# Editing a minibinder against a Williamsoniiplasma RNA-binding protein

Our target was an RNA-binding protein from Williamsoniiplasma.

Target sequence: MSITTNNLRKDLFSKTLIDRHDLIRIVKTKNNEILIDHQQNLSGRGAYIQKNKQAILSLKKTNGLSRSLKTKVDESIYNQLLELFNE

Starting binder sequence: PLKEIEKEIEKRIKKMGKKAFKDMLKIKKVFLKETIKEFKKLGVKNPEEKALQLFLLMIVEEFFDNGGEDVSKLGPEKFAEEIAKVAIEFVKNQ

Predicted complex (target, then binder):
Amino acid sequence: MSITTNNLRKDLFSKTLIDRHDLIRIVKTKNNEILIDHQQNLSGRGAYIQKNKQAILSLKKTNGLSRSLKTKVDESIYNQLLELFNE
Amino acid sequence: PLKEIEKEIEKRIKKMGKKAFKDMLKIKKVFLKETIKEFKKLGVKNPEEKALQLFLLMIVEEFFDNGGEDVSKLGPEKFAEEIAKVAIEFVKNQ
Repeated sequence: MSITTNNLRKDLFSKTLIDRHDLIRIVKTKNNEILIDHQQNLSGRGAYIQKNKQAILSLKKTNGLSRSLKTKVDESIYNQLLELFNE
Repeated sequence: PLKEIEKEIEKRIKKMGKKAFKDMLKIKKVFLKETIKEFKKLGVKNPEEKALQLFLLMIVEEFFDNGGEDVSKLGPEKFAEEIAKVAIEFVKNQ
């Protein structure tokens, strides 16, 4: 099936366009909360990263969410993201 | 596939409204001019293609996820200059 461009988003790890259903969305809400948007339906400024532990570790190292969301981002969101890969 | 992706993204922005489309065209003109010039100086292979790839990446982020907020604040020309700086720094650090 062809990929619809409506679903393409910037992956912060690869710096390429990827279907958002293959990405994790992190959102800065209007109340300035930084959340993992599991349903990809929350209002606010979003950032996307591929579903890959190494990608999350790389993003944490550079604090890439802070730049993308244009806000200070605590380490706790990166820990929450890494926990998605724990079994 | 890059030219096809470009057409589809631009078509979707056109559907968002006349102003969004006009802003996108202004951003494209400024962004590509600045980045291609600098990418040639840096010795980037296929600088026009690289500039277009990064343009589309930044436009998708701004228009599809950020609601055009930064374009509204800065205007299309200044926004284009800012994202061109980001793209040039990204290429320098590859």

Every structure and outcome I describe was predicted by computer, and none was tested at the bench.

## Helix 3 and its partners

The first candidate was D65E, in helix 3 of the binder. D65 formed a salt bridge with the target's R25 and hydrogen-bonded to its Y48 and G46 backbone. My read on the prediction for D65E: probably a large loss in affinity. The variant had no reliable pose, so I could only infer that the extra methylene was hard to accommodate in this sequence. The starting design remained the template, meaning the best design so far, on which the next candidate was built.

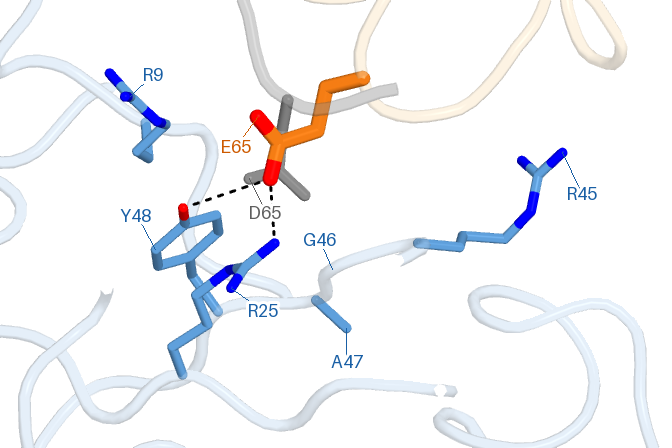
D65E near target R25, G46 and Y48, with the old side chain gray, the new one orange and target residues blue. The close-ups each come from a single predicted structure, whose polar contacts are dashed; the discussion ignores those that don't recur across predictions.

Next came M58Y, also in helix 3, where the methionine had no consistent contact with the target. The M58Y variant was predicted to be a much weaker binder than the template. Its placement was uncertain, and the contacts offered no explanation.

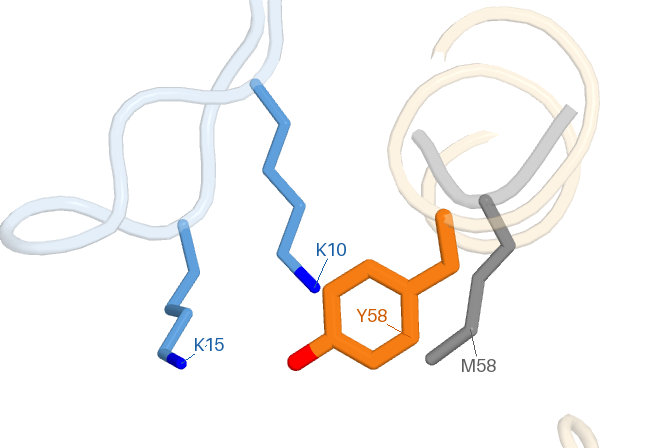
M58Y laid onto the earlier pose, beside target K10 and K15.

One position back, L57W replaced a leucine that rested against the target's K10, K15, T16 and L17. My note on L57W: computed binding went sharply down. No dependable complex emerged. With so many close neighbours, there was probably no room for an indole ring.

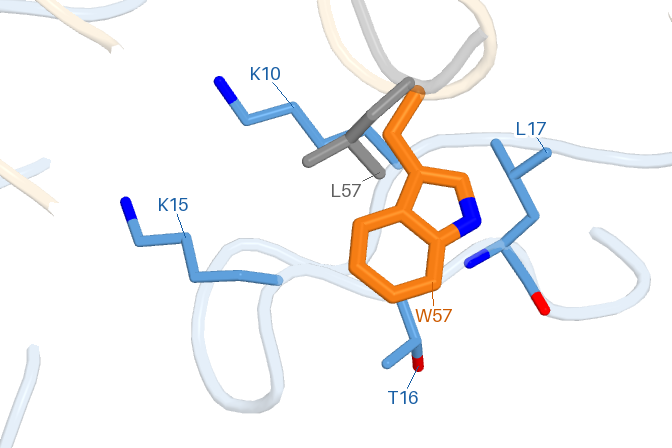
L57W laid onto the earlier pose, among target K10, K15, T16 and L17.

The following candidate combined E8K, L56M and F90K, in helices 1, 3 and 5. E8 had leaned on target T5, L56 had grazed target L17, and F90 had lain against target K15. Set against the template, its modelled binding was found to be inferior. The pose was unresolved. Adding lysines opposite a basic surface may have been unfavorable, but I could not single out one edit.

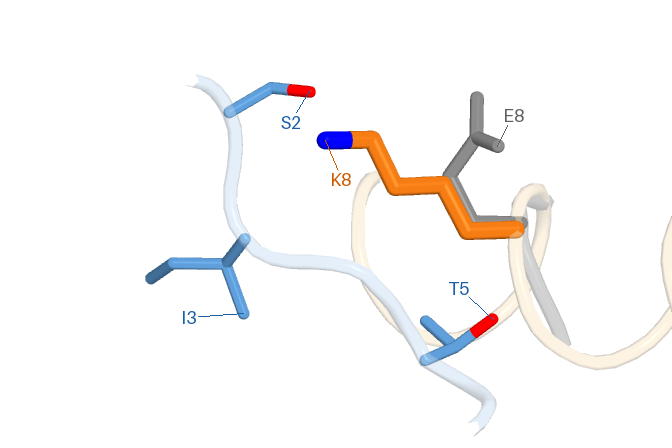
E8K near target S2, I3 and T5.

Then M58Y and D65E returned together, joined by V86D in helix 5. Of the old residues, only D65 had steadily engaged the target, at R25, G46 and Y48. This variant, compared with the template, was predicted to be a far stronger binder. E65 kept the aspartate's partners and added a salt bridge to target R9. D86 paired with target K15, Y58 brushed target K10 and K15, and the binder's R12 gained a hydrogen bond to the target's T5 backbone.

Notice that two of these edits had each fared badly alone. Better charge pairing was a plausible explanation, but V86D was never tried by itself, so the credit belonged to the combination. All three edits entered the template.

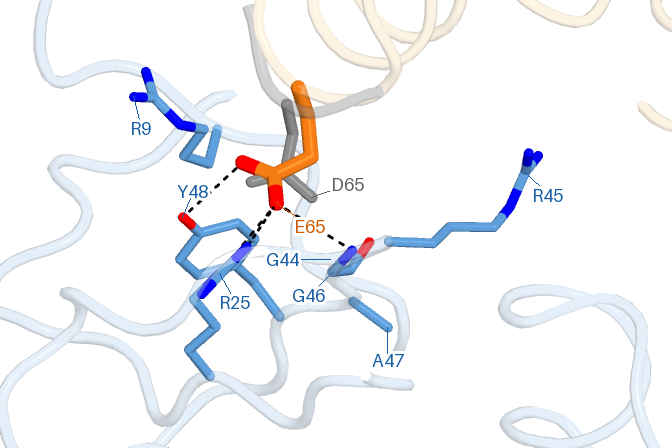
D65E among target R9, R25, G46 and Y48.

## The flanks at helices 4 and 1

In helix 4, D70E lengthened an aspartate that formed salt bridges with the target's R45 and K70. Introduced into the template, D70E produced essentially no change in predicted binding. E70 simply rested against K70, without either bridge. Meanwhile, binder I5 met target I3, and binder N66 hydrogen-bonded to the target's G46 backbone, which may have compensated. The template kept D70.

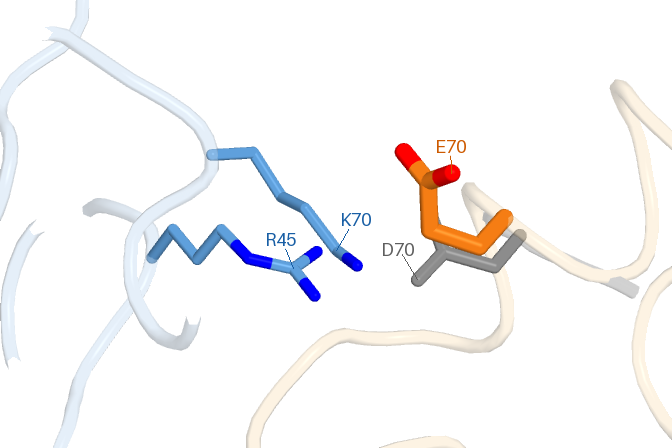
D70E beside target R45 and K70.

Over in helix 1, E8D shortened a glutamate that, in this template, touched target I3. My read on the prediction for E8D: probably a gain in affinity. D8 settled against target T5 and hydrogen-bonded to both its side chain and its backbone. The shorter arm seemed to hold the carboxylate at a suitable distance from this loop. E8D was carried forward.

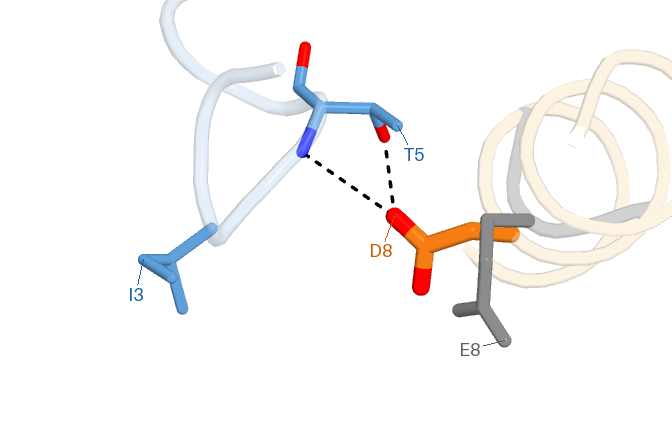
E8D beside target I3 and T5.

Back in helix 4, D70Q removed the charge that paired with target R45 and K70. The D70Q variant was about the same as the template in computed binding. Q70 touched only K70. Binder R12 gained hydrogen bonds to target T5 and N6, as did binder N66 to target G46, while binder F64 left T5. Apparently the salt bridges at position 70 were dispensable or easily offset. The edit was not kept.

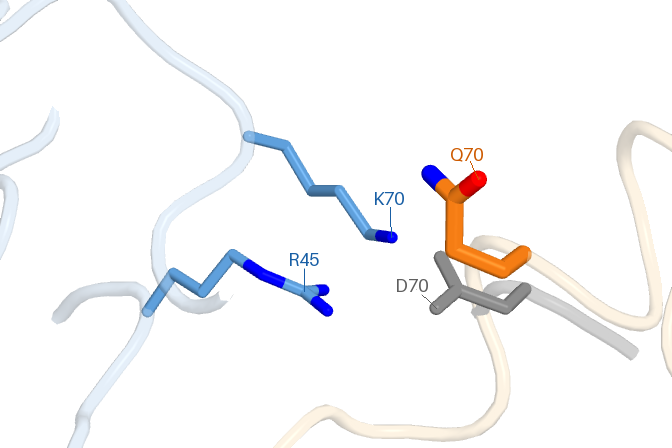
D70Q beside target R45 and K70.

## Where helix 3 meets the target's strands

V60K put a lysine in place of a helix 3 valine that sat against target L17. My note on V60K: predicted binding went down steeply. The binder adopted a different pose, with K60 hydrogen-bonding to target N6. Burying a charge against leucine is costly, which may have driven the rearrangement. V60 stayed.

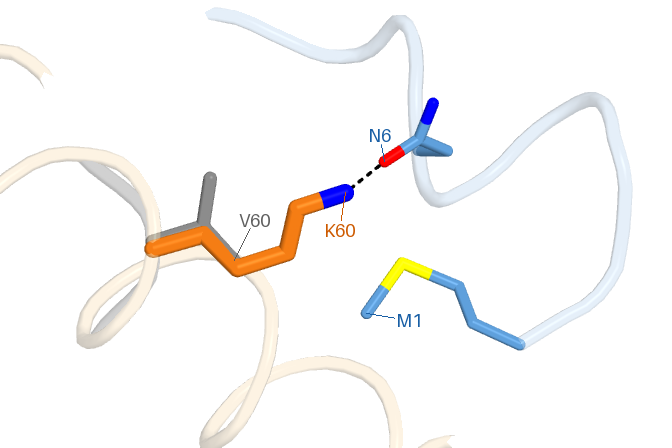
V60K near target M1 and N6, with the old binder laid onto the new pose.

Next door, E61R reversed the charge of a glutamate that lay along target K10 and formed a salt bridge with it. Set against the template, the variant's modelled binding was found to be far inferior. It could not be placed with confidence. The likely reason was that an attraction to K10 had become a repulsion, and the template kept E61.

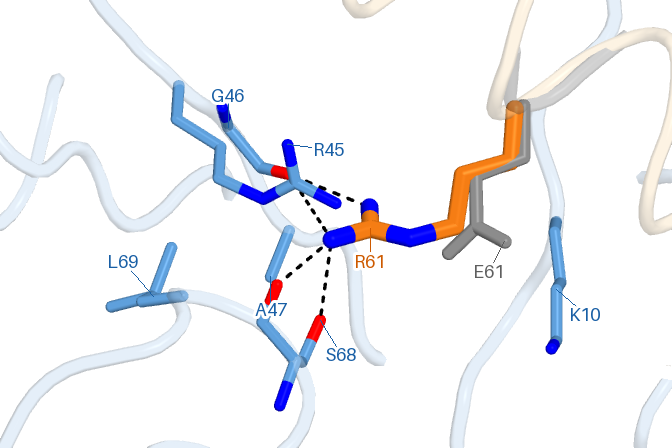
E61R with target K10, R45 and S68 nearby.

L57A trimmed the leucine that contacted target K10, K15, T16 and L17 down to a methyl side chain. The L57A variant, compared with the template, was predicted to be a much stronger binder. Alanine still reached K10, T16 and L17, and the binder's L54 took up the contact with K15. Binder R12 gained hydrogen bonds to the target's N6 and T5 backbone, although binder F64 lost touch with T5. I inferred that a small residue let the helix seat more comfortably, which also fitted the tryptophan result. This candidate became the template.

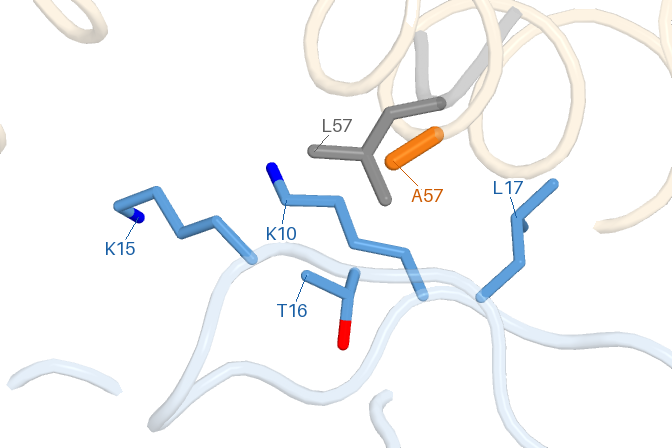
L57A facing target K10, K15, T16 and L17.

## The target's N-terminal loop and the interface rim

The next candidate carried R12A in helix 1 with V60F and N66R in helix 3. R12 had hydrogen-bonded to target T5 and N6, V60 had touched target L17, and N66 had leaned on target R45. Introduced into the template, these edits produced a large loss in predicted binding. The pose shifted: A12 made no lasting contact, F60 lay against target M1 and N6, and R66 sat by target G44 and the like-charged R45. Binder D8 also lost its hydrogen bonds to T5, and binder E4 left target I3. Lost bonds, added bulk and repulsion were all plausible causes, and I could not separate them.

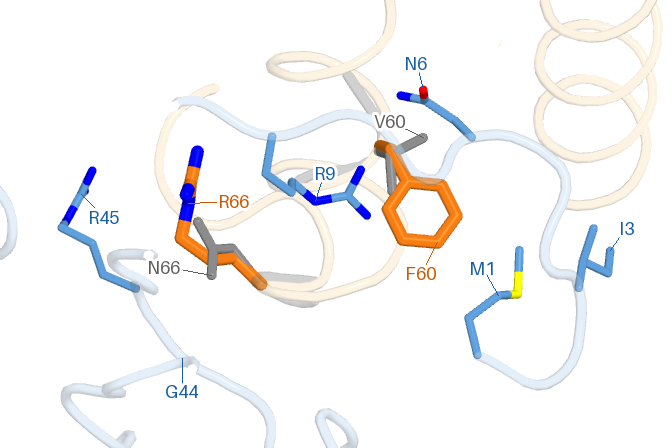
V60F and N66R near target M1, N6, G44 and R45, with the old binder laid onto the new pose.

Q53E added an acid in helix 3, where the glutamine had no regular partner on the target. My read on the prediction for Q53E: probably no real difference. E53 touched target T16 but formed no salt bridge, so its charge seemed to contribute little. The template was unchanged.

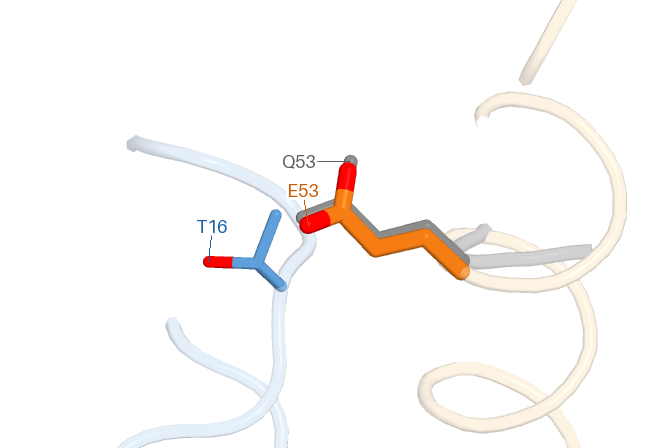
Q53E beside target T16.

R12L, D23L and D70E came as a set. R12 had bonded to target T5 and N6, D23 in helix 2 had made no stable contact, and D70 had paired with target R45 and K70. This variant was predicted to be a weaker binder than the template. L12 met target I3, L23 remained uninvolved, and E70 merely touched K70. The binder's K11 and K15 found target T4 and its L56 found I3, but its E4 left I3 and its D8 lost the hydrogen bonds to T5. Since D70E alone had been neutral in an earlier template, I suspected the disturbed helix 1 network, although R12L was never isolated.

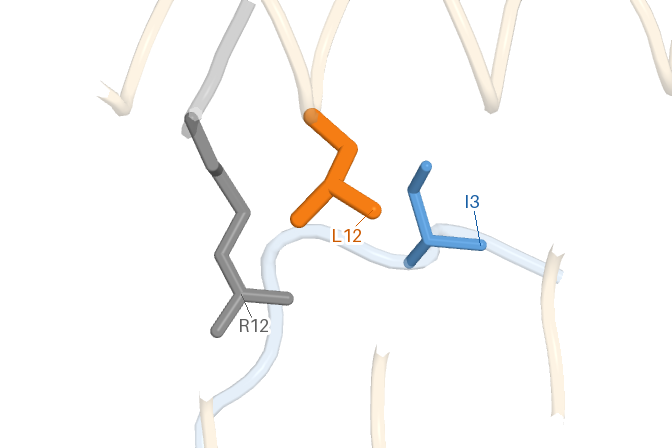
R12L beside target I3, with the old binder laid onto the new pose.

D8E restored the original glutamate where the aspartate touched target I3, T4 and T5 and hydrogen-bonded to T5. Set against the template, its computed binding was found to be practically indistinguishable. E8 only skimmed target S2, I3 and T5. Aspartate's earlier advantage therefore seemed to depend on context, perhaps mattering less once A57 was present. The template retained D8.

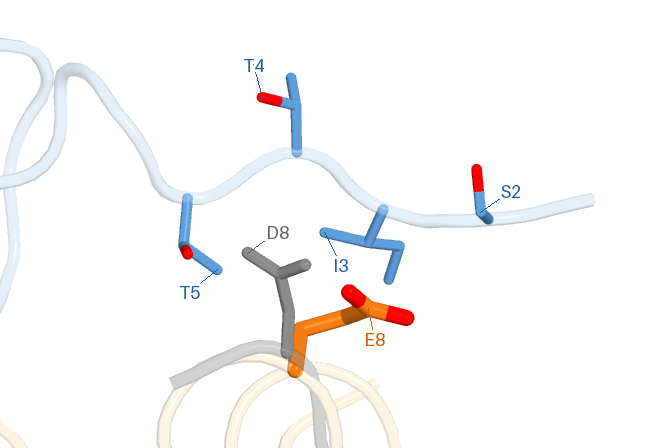
D8E alongside target S2, I3, T4 and T5.

## Along helix 3

L52D exchanged a leucine with no persistent target contact for an aspartate. The L52D variant, compared with the template, was predicted to be a roughly equivalent binder. D52 found no partner either, suggesting that extra negative charge did little without one. The edit was left behind.

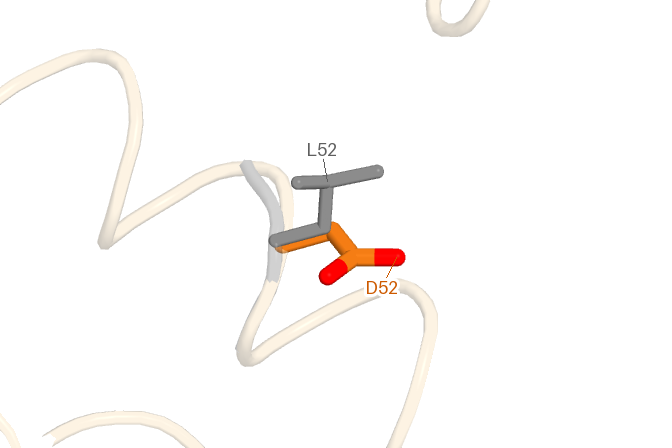
L52D, with no target residue close enough to be drawn.

A57Y placed an aromatic ring where alanine nestled against target K10, T16 and L17. Introduced into the template, A57Y produced a large loss in modelled binding. Y57 touched target K10, K15 and T16 but no longer L17, and binder F90 lost its contact with target S14. As with tryptophan, bulk here probably kept the helix from seating.

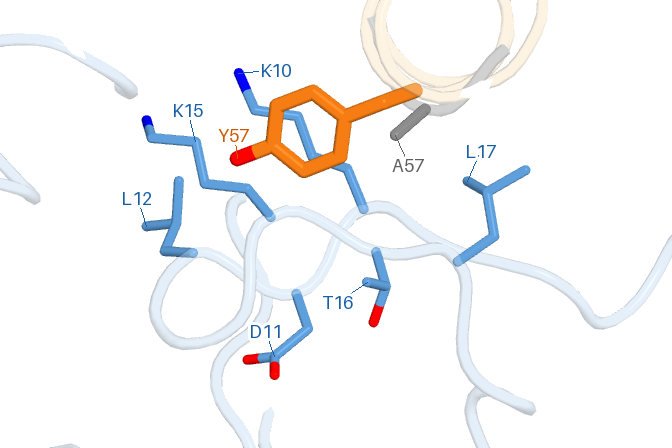
A57Y among target K10, K15, T16 and L17.

## The interface as a whole

The best design overall was the template established by L57A. It carried E8D, L57A, M58Y, D65E and V86D, and was predicted to bind far better than the start.

Final binder sequence: PLKEIEKDIEKRIKKMGKKAFKDMLKIKKVFLKETIKEFKKLGVKNPEEKALQLFLAYIVEEFFENGGEDVSKLGPEKFAEEIAKDAIEFVKNQ

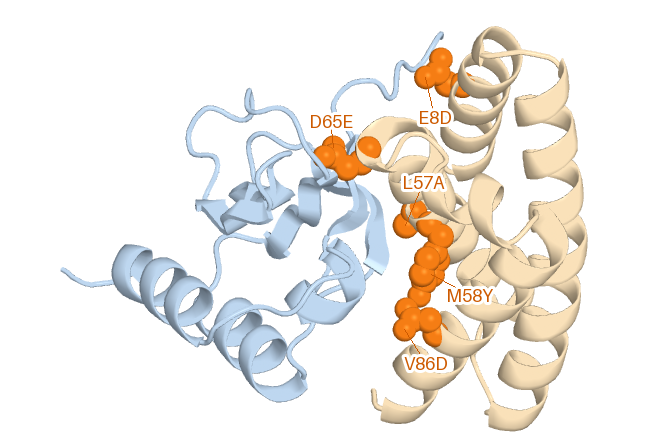
The whole final complex, with the target pale blue, the binder pale orange and side chains that differ from the start as orange spheres.

So what did this target want? The predictions favored acids placed directly opposite its basic residues. Binder E61 paired with target K10, E65 with target R9 and R25, and D86 with target K15 and R67, though E65 and D86 were favored only as a set with Y58. Binder E69 and E89 added bridges to target R45 and R67, respectively, while position 70 tolerated glutamate or glutamine.

Against the target's strands, the predictions favored compact nonpolar side chains: alanine at binder position 57 and valine at 60, with L54 and F90 resting on target K15. Along the target's N-terminal loop, they favored hydrogen-bonding residues, namely binder R12 and an acid at position 8, where aspartate matched or beat glutamate.

They argued against large aromatics at binder position 57 and positive charge at 60 or 61, and more tentatively against replacing R12. Extra acids without a charged partner brought no predicted benefit.